The target is V-type ATP synthase subunit E from Desulfuromonas.

Target sequence: MEALRRQGEEKTRAVREQAEAEEQKARGEALERLDRLEAEFRERRGRALDEQSGALLGEAAAKMRRVRLEAEHALAERLWSLARDALPRLRGDGYPAAFAGLVGELHPLEWQTVRVNPADRDLAAGHFPGAEIGTDPGIVGGLEAVAPGGKVRVCSTWEKRLERAWDELLPGLFREIRRELEDDDAAAKS

Starting nanobody, numbered sequentially along its chain: QVQLVESGGGLVQPGGSLRLSCAASGFTFSSYDMAWFRQAPGKEREGVSWLSSRGGSTTYVDSVKDRFTISRHNANNTVYLQMNMLKPEDTAIYYCAAVKASEIIFLEDEYDYWGQGTQVTVSS

Backbone model:
């Protein structure tokens, strides 16, 4: 009786220990599965956030480039207006010589009609003694000329010459402005 | 590639009006002077109107003065020719042309780019 009872208690204890070991193993496997799922979720969320951040940064960079281009265009238009409005200052003591220079650059045609600033009528008459001299207050300096028959016309005004030079002048003006802004920024940081 | 494409031509009665358009692409439109030329049947091509790159200066051949108006919209890369009080002698193929930095306005050989032309016919 005592030996059978002990053997039954040993079997019961062994079965309990086996069940506890199986439960502990299943719990460990469940925790590992949960850890893998959490890691997978973090990775997917990290990729989604990285993609969303990249798209937002790309959109912001594109907007900044557009704003910069719009500001540069506005600056170029303001510089043009300033340069055009400064043209009258070129009418100093040297203007008659500058006018003669422009006349010397014209094709050697017998010009029929010449238009100049009202202040330049007599100056133009001296250079074009066969031509009809007209005036236009919109011509700040220089001249417009029409050959006989009207097929050849020349616009050699200060504004037209500025137009021709503008594409060559503007990059240099932007480089100078940028250099001055960089010098101011460097001084402010030092 | 550079393209100049004219439109707005057609048949109109004497005294009528037309507006020609020229759409430009493939170059920096605002740096170019724009002009209209025309070629009547059996005649040489002639300059009609010119407009500076900044729009500050215009020129017209005497026969169209006060009837034609050239304009440009640099934002749309387009030049226009408004033609009013049309006469039979205005009948021609009208060409859009572009030139960079030229002081000589109506000499064909100075022009860098040309459109295909649009027919304008003024007839009763």
């Amino acid at each position: 009786m005592e030996a059978l009872r002990r053997q039954g208690e040993e079997k019961t204890r062994a079965v309990r220990e086996q069940a506890e070991a199986e439960e502990q193993k299943a719990r460990g496997e469940a925790l590992e599965r949960l850890d893998r799922l959490e890691a997978e979720f973090r990775e997917r969320r990290g990729r989604a956030l990285d993609e969303q951040s990249g798209a937002l940064l790309g959109e912001a960079a594109a907007k900044m480039r557009r704003v910069r281009l719009e500001a540069e265009h506005a600056l170029a238009e303001r510089l043009w207006s300033l340069a055009r409005d400064a043209l009258p200052r070129l009418r100093g003591d040297g203007y008659p010589a500058a006018f003669a220079g422009l006349v010397g650059e014209l094709h050697p045609l017998e010009w029929q009609t010449v238009r100049v600033n009202p202040a330049d009528r007599d100056l133009a008459a001296g250079h074009f003694p066969g031509a009809e001299i007209g005036t236009d207050p919109g011509i700040v300096g220089g001249l417009e000329a029409v050959a006989p028959g009207g097929k050849v016309r020349v616009c050699s005004t200060w504004e037209k010459r500025l137009e021709r030079a503008w594409d060559e002048l503007l990059p240099g003006l932007f480089r100078e402005i940028r250099r001055e802004l960089e010098d101011d920024d460097a001084a402010a940081k030092s | 590639q550079v393209q100049l494409v004219e439109s707005g031509g057609g048949l109109v009665q004497p005294g009528g009006s037309l507006r020609l358009s020229c759409a430009a692409s493939g170059f920096t439109f605002s740096s170019y002077d724009m002009a209209w030329f025309r070629q009547a049947p059996g005649k040489e091509r002639e300059g009609v109107s010119w407009l500076s790159s900044r729009g500050g200066s215009t020129t017209y051949v005497d026969s169209v003065k006060d009837r034609f108006t050239i304009s440009r919209h640099n934002a749309n890369n387009t030049v226009y020719l408004q033609m009013n009080m049309l006469k039979p002698e205005d009948t021609a193929i009208y060409y859009c042309a572009a030139v960079k930095a030229s002081e000589i306005i109506f000499l064909e050989d100075e022009y860098d780019y040309w459109g295909q032309g649009t027919q304008v016919t003024v007839s009763s």

All structures and binding outcomes here come from computation, not from measurement.

What happens when Phe106Gly removes an aromatic ring from the binder's CDR3, where it rests against the target's Arg153? The design ranks better. Gly106 only grazes the target's Lys151 and Arg153, but other contacts shift. The binder's Trp50 now lies against Arg153, its Ser57 hydrogen-bonds to Glu144, and its Ser102 makes a backbone hydrogen bond to Lys160. Meanwhile its Thr59 no longer leans on Arg153, Asp62 loses a salt bridge to that arginine, and Glu103 loses a hydrogen bond to Ser156. Removing the ring probably lets the binder settle more comfortably, and the swap is carried forward.

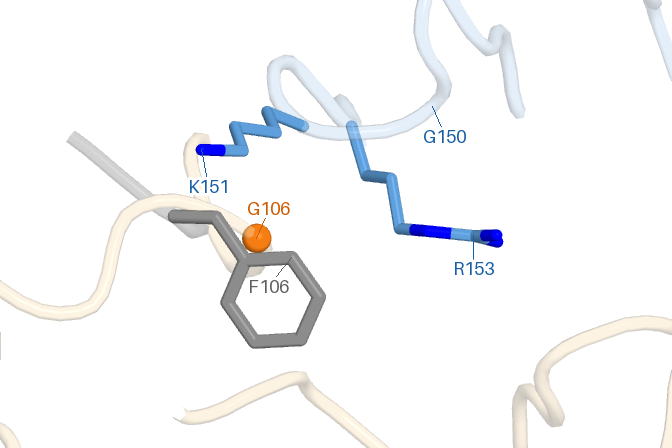
Phe106Gly near Gly150, Lys151 and Arg153, with the old side chain in gray, the new one in orange and target residues in blue. Throughout, dashed lines are the polar contacts of just the one model drawn; the description keeps to bonds found in a majority of the models.

In CDR2, the binder's Ser52 hydrogen-bonds to the target's Glu163. How does Ser52Arg fare there? Predicted affinity decreases sharply, and no reliable bound structure emerges. Arginine could in principle pair with a glutamate, but it is much longer than serine and may not fit.

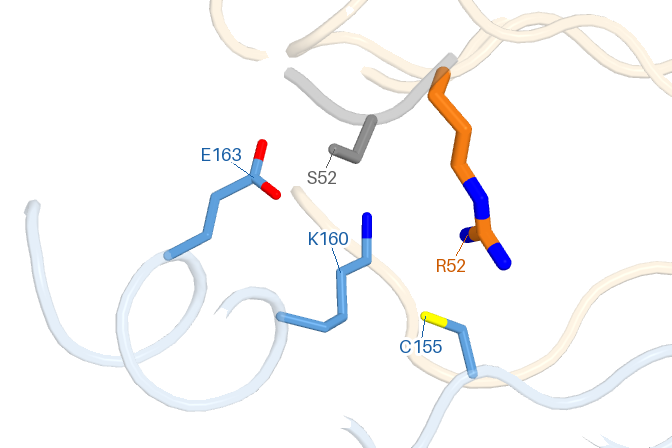
Ser52Arg beside the target's Cys155, Lys160 and Glu163.

What does Ser102Tyr do in CDR3, where the binder's serine makes a backbone hydrogen bond to the target's Lys160? This design ranks far worse than the best design so far. The tyrosine hardly reaches Lys160, while the binder's Trp50 loses its contact with Arg153 and its Leu107 comes away from Lys151. The large ring seems to displace the loop, which would explain how a side-chain swap disrupts a backbone bond.

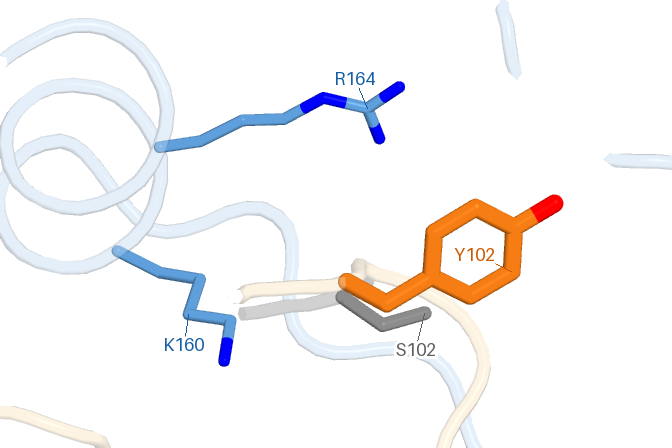
Ser102Tyr with the target's Lys160 and Arg164.

The binder's Gly56, in CDR2, has a backbone hydrogen bond to the target's Glu163. Where does Gly56Asn leave the design? It ranks worse. Asn56 keeps that bond and adds contact with Trp80, and the binder's Ser52 now meets Lys160. However, the binder's Ser57 loses its bond to Glu144, its Lys100 loses a salt bridge to Asp167, and its Leu107 leaves Lys151. A side chain here may tilt the binder enough to cost more than it gains.

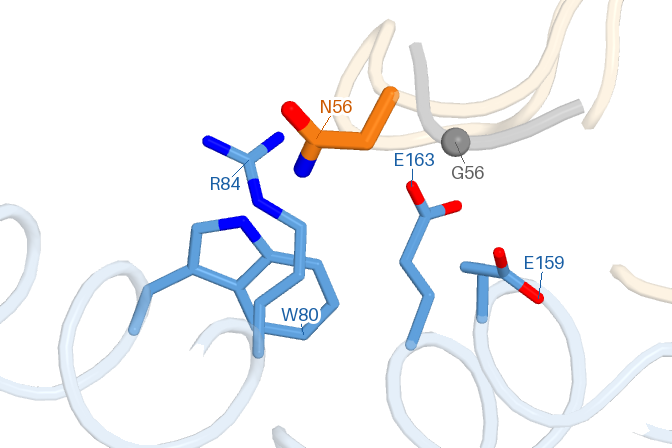
Gly56Asn among the target's Trp80, Arg84, Glu159 and Glu163.

How does the design respond to Leu107Ile, which reshapes a CDR3 side chain lying against the target's Lys151? Predicted affinity decreases. Ile107 sits against Val152 instead, and the salt bridge from the binder's Lys100 to Asp167 disappears. Isoleucine is as hydrophobic as leucine but branches closer to the backbone, which may nudge the loop out of position.

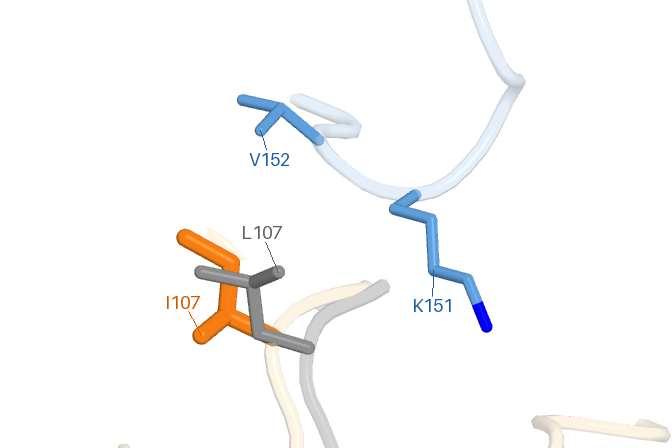
Leu107Ile next to the target's Lys151 and Val152.

The binder's Ser53, in CDR2, hydrogen-bonds to the target's Glu163 through both backbone and side chain. What comes of Ser53Ala? Predicted affinity increases, making this the best design so far. Ala53 nestles against Glu163 without those bonds, and the binder's Ala101 now touches the same glutamate. A hydrogen bond must repay the cost of stripping water from its partners, so a snug methyl group may be worth more here than a hydroxyl. Later designs carry both Phe106Gly and Ser53Ala.

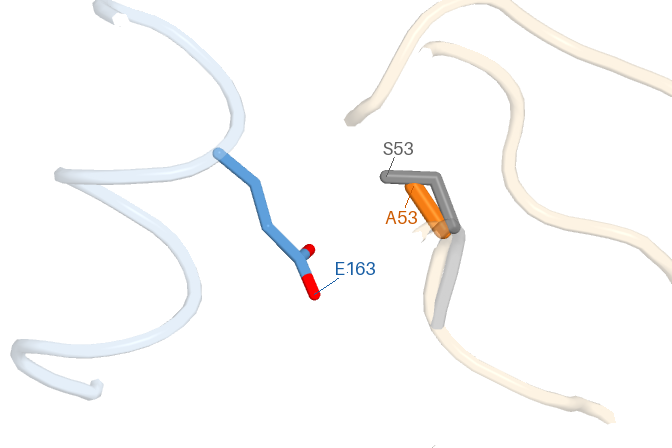
Ser53Ala beside the target's Glu163.

What is the effect of Ser30Asn in CDR1, where the binder's serine has no consistent contact with the target? The ranking is essentially unchanged, and the swap is not kept. The longer Asn30 does form a hydrogen bond to the target's Glu77. At the edge of an interface, such a bond probably does little more than replace one with water.

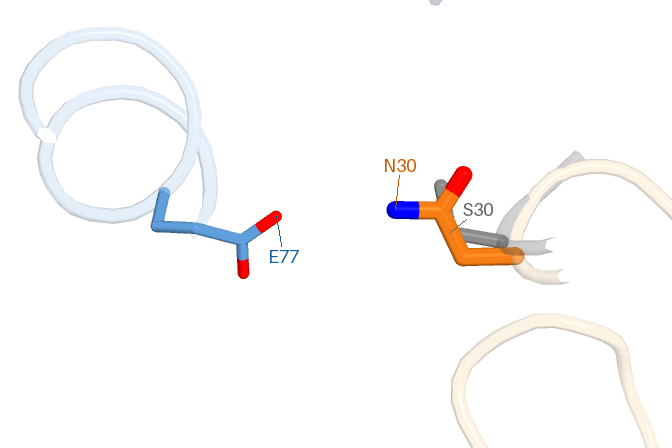
Ser30Asn with the target's Glu77.

The binder's Arg54, in CDR2, forms a salt bridge with the target's Glu77, lies against Trp80 and Glu163, and makes a backbone hydrogen bond to Glu163. How does Arg54Lys compare? It ranks worse. Lys54 retains the contacts with Trp80 and Glu163, and the binder's Leu107 gains a backbone bond to Lys151, but the salt bridge is gone. Although still positive, lysine is shorter and lacks arginine's broad guanidinium tip, so it likely struggles to engage Glu77 from here.

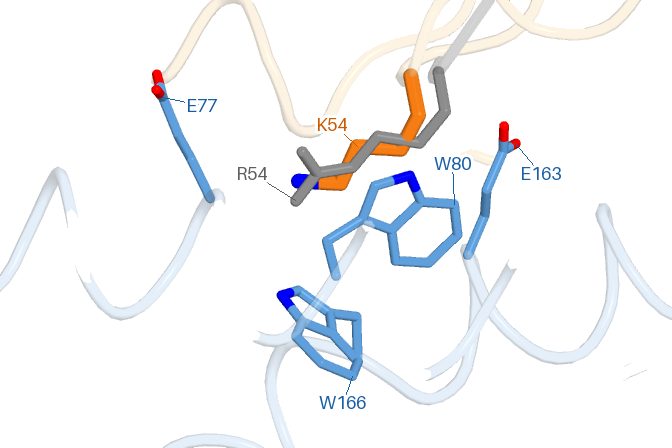
Arg54Lys among the target's Glu77, Trp80, Glu163 and Trp166.

And what of Arg54Gly, which removes the side chain that spans the target's Glu77, Trp80 and Glu163? Predicted affinity decreases steeply. The complex cannot be modelled with confidence, so there are no new contacts to read. Glycine offers neither charge nor surface for packing, and it may also loosen CDR2.

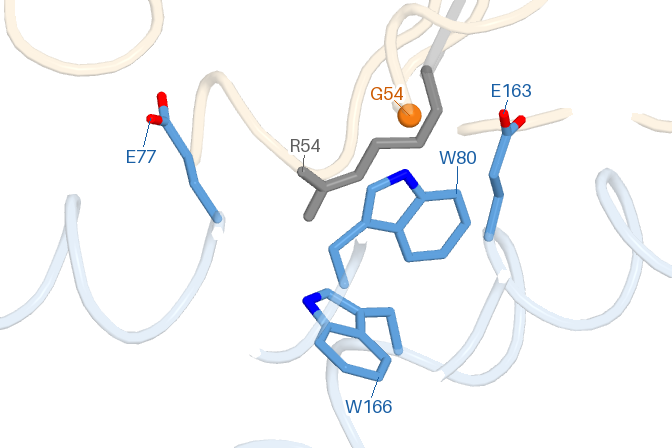
Arg54Gly with the target's Glu77, Trp80, Glu163 and Trp166.

Next door in CDR2, the binder's Gly55 only brushes the target's Glu163. What follows from Gly55His? The design ranks far worse, and its placement on the target is uncertain. The ring may crowd the nearby target helix, or the turn may need a backbone shape that glycine adopts most easily. Light contact does not necessarily mean spare room.

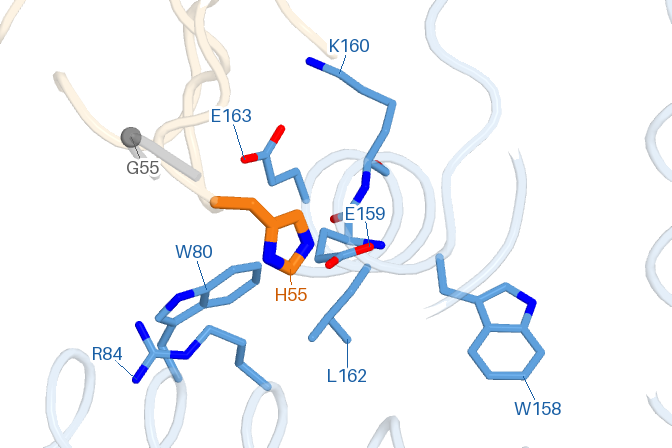
Gly55His laid onto the earlier design's pose, near the target's Trp80, Glu159, Lys160 and Glu163.

With alanine now at position 53, the binder's Ser52 still hydrogen-bonds to the target's Glu163. How does Ser52Arg behave in this setting? Again, predicted affinity decreases by a wide margin. This time the model shows Arg52 pressed against the target's Lys160, bringing positive charges together. The binder's Glu103 regains its bond to Ser156 and its Ile104 meets Val154, but Trp50 parts from Arg153, Ser57 from Glu144 and Ser102 from Lys160. Bulk and charge repulsion together could explain both results for this swap.

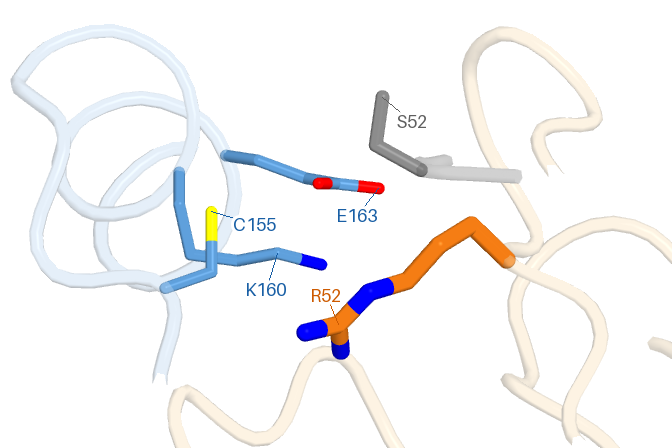
Ser52Arg in the Ala53 design, with the target's Cys155, Lys160 and Glu163.

Glutamine is long and polar but uncharged. What does Arg54Gln make of the binder's contacts with the target's Glu77, Trp80 and Glu163? The result ranks far worse. Gln54 preserves the packing on Trp80 and Glu163 and the backbone bond, and the binder's Ser31 adds contact with Asp167. Only the salt bridge to Glu77 is missing, which suggests that it matters a great deal.

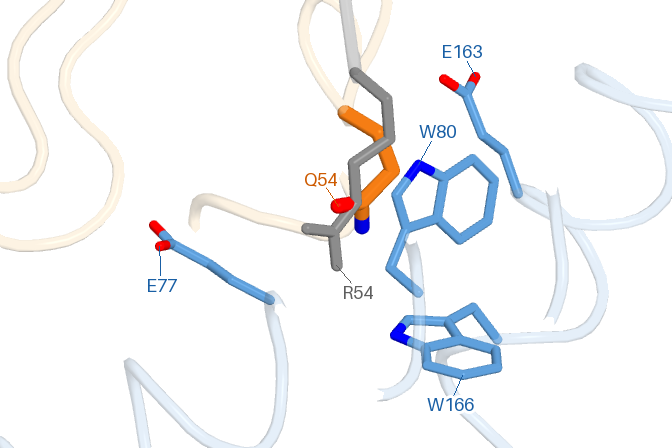
Arg54Gln among the target's Glu77, Trp80, Glu163 and Trp166.

How does a short hydroxyl side chain do when Arg54Ser replaces the same arginine, the partner of the target's Glu77? There is a large decrease in predicted affinity. Ser54 still touches Trp80 and Glu163, keeps the backbone bond, and adds a side-chain hydrogen bond to Glu163. That extra bond apparently cannot replace a charge pair with Glu77.

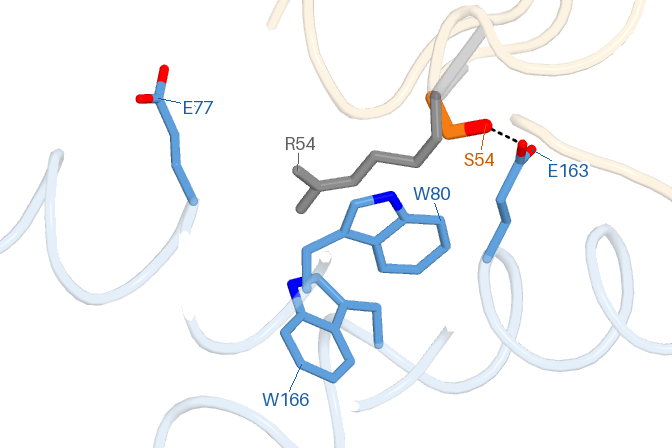
Arg54Ser beside the target's Glu77, Trp80, Glu163 and Trp166.

Arg54Tyr puts an aromatic ring where the binder's arginine lies along the target's Trp80 and reaches Glu77. How does that turn out? It ranks far below the best design so far. Tyr54 contacts Trp80, Glu163 and Trp166 and hydrogen-bonds to Asp167, but has neither the salt bridge nor the backbone bond. The binder's Ser31 also loses its bond to Asp167, and its Ser57 the one to Glu144. Every replacement tried here gives up the link to Glu77, and lysine, the only positive one, suffers least, so both charge and reach seem to count.

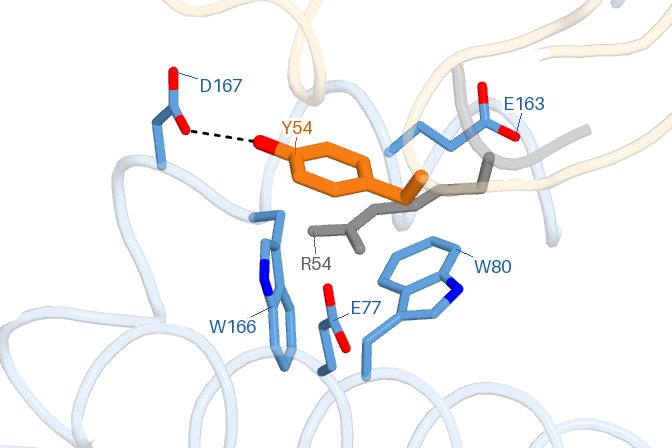
Arg54Tyr among the target's Glu77, Trp80, Glu163, Trp166 and Asp167.

Back in CDR3, the binder's Gly106 lightly touches the target's Lys151 and Arg153. What does Gly106Pro bring? Predicted affinity decreases greatly, with no dependable bound arrangement. Proline restricts the backbone and has no amide hydrogen. That may distort the adjoining stretch, where the binder's Ile105 and Glu103 pair backbone to backbone with the target's Arg153 and Cys155.

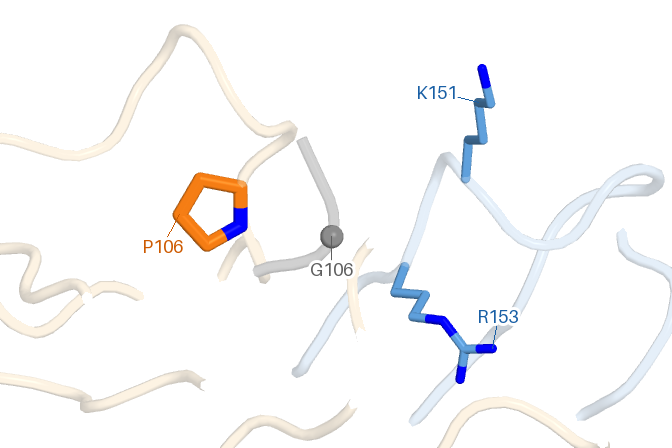
Gly106Pro laid onto the earlier design's pose, beside the target's Lys151 and Arg153.

The binder's Ser57, in CDR2, hydrogen-bonds to the target's Glu144. What changes with Ser57Arg? The design ranks about the same, so serine stays. Arg57 forms salt bridges with Asp136 and Glu144, but also comes close to the target's positive Arg115. Attraction and repulsion may roughly cancel.

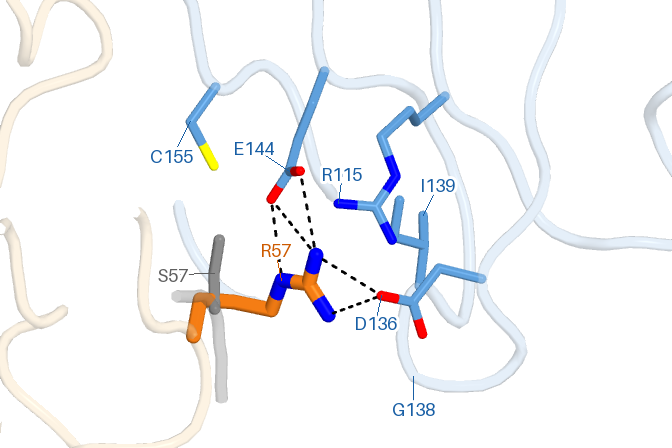
Ser57Arg among the target's Arg115, Asp136, Glu144 and Cys155.

Ser52Thr adds a methyl group to the CDR2 serine that hydrogen-bonds to the target's Glu163. What difference does it make? Predicted affinity holds steady, and the swap is not adopted. Thr52 only skims Cys155, Lys160 and Glu163, while the binder's Gly106 gains a backbone bond to Arg153. Set beside the arginine results, this suggests that being small and uncharged matters more at position 52 than the hydrogen bond itself.

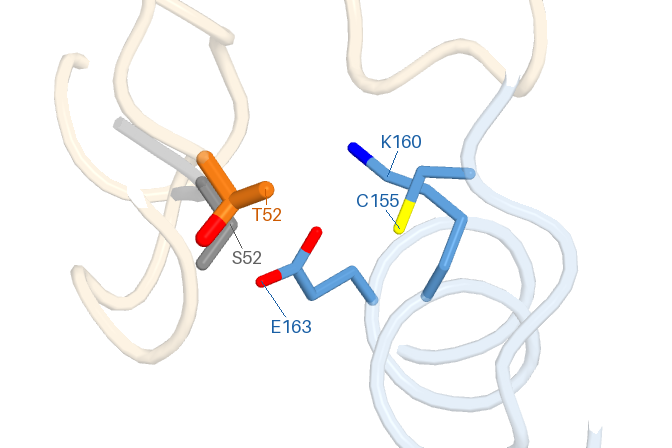
Ser52Thr with the target's Cys155, Lys160 and Glu163.

The best design overall carries Phe106Gly and Ser53Ala. It ranks far better than the starting nanobody, and its interface is modelled with confidence.

Final sequence: QVQLVESGGGLVQPGGSLRLSCAASGFTFSSYDMAWFRQAPGKEREGVSWLSARGGSTTYVDSVKDRFTISRHNANNTVYLQMNMLKPEDTAIYYCAAVKASEIIGLEDEYDYWGQGTQVTVSS

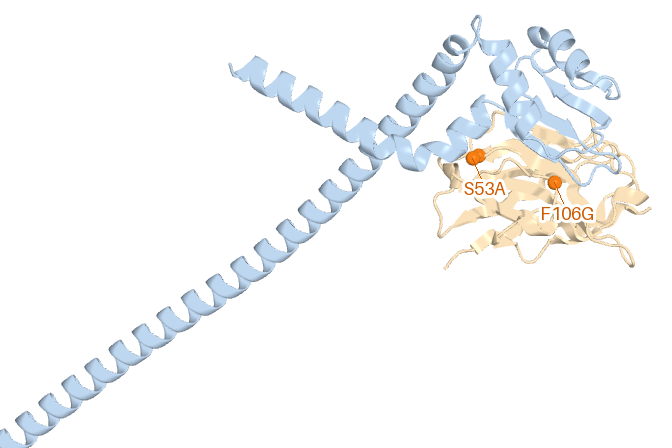
The whole final complex, with the target in pale blue, the binder in pale orange and the side chains that differ from the start as orange spheres.

Against this target, the predictions favor a binder that engages the helical surface and the neighboring strand together. On the helices, they call for arginine at binder position 54, bridging to the target's Glu77 while lying against Trp80 and Glu163. Around Glu163 they favor small residues: serine or threonine at 52, alanine at 53, and glycine at 55 and 56.

Along the strand, the binder's Glu103 and Ile105 pair with the backbone of the target's Cys155 and Arg153, and its Trp50 rests on Arg153. The preferred CDR3 has serine at 102, glycine at 106 and leucine at 107. Salt bridges complete the modelled interface, running from the binder's Asp33 to Lys160, Glu44 to Lys151, Lys100 to Asp167, and Glu103 to Arg161 and Arg164, though no swap tests these directly.

The predictions argue against replacing Arg54, adding bulk at binder positions 52, 55, 56 or 102, and placing proline at 106 or isoleucine at 107. New polar contacts from positions 30 and 57 bring no clear gain. What they reward is making side chains smaller where that seems to improve the fit, while keeping the arginine that reaches Glu77.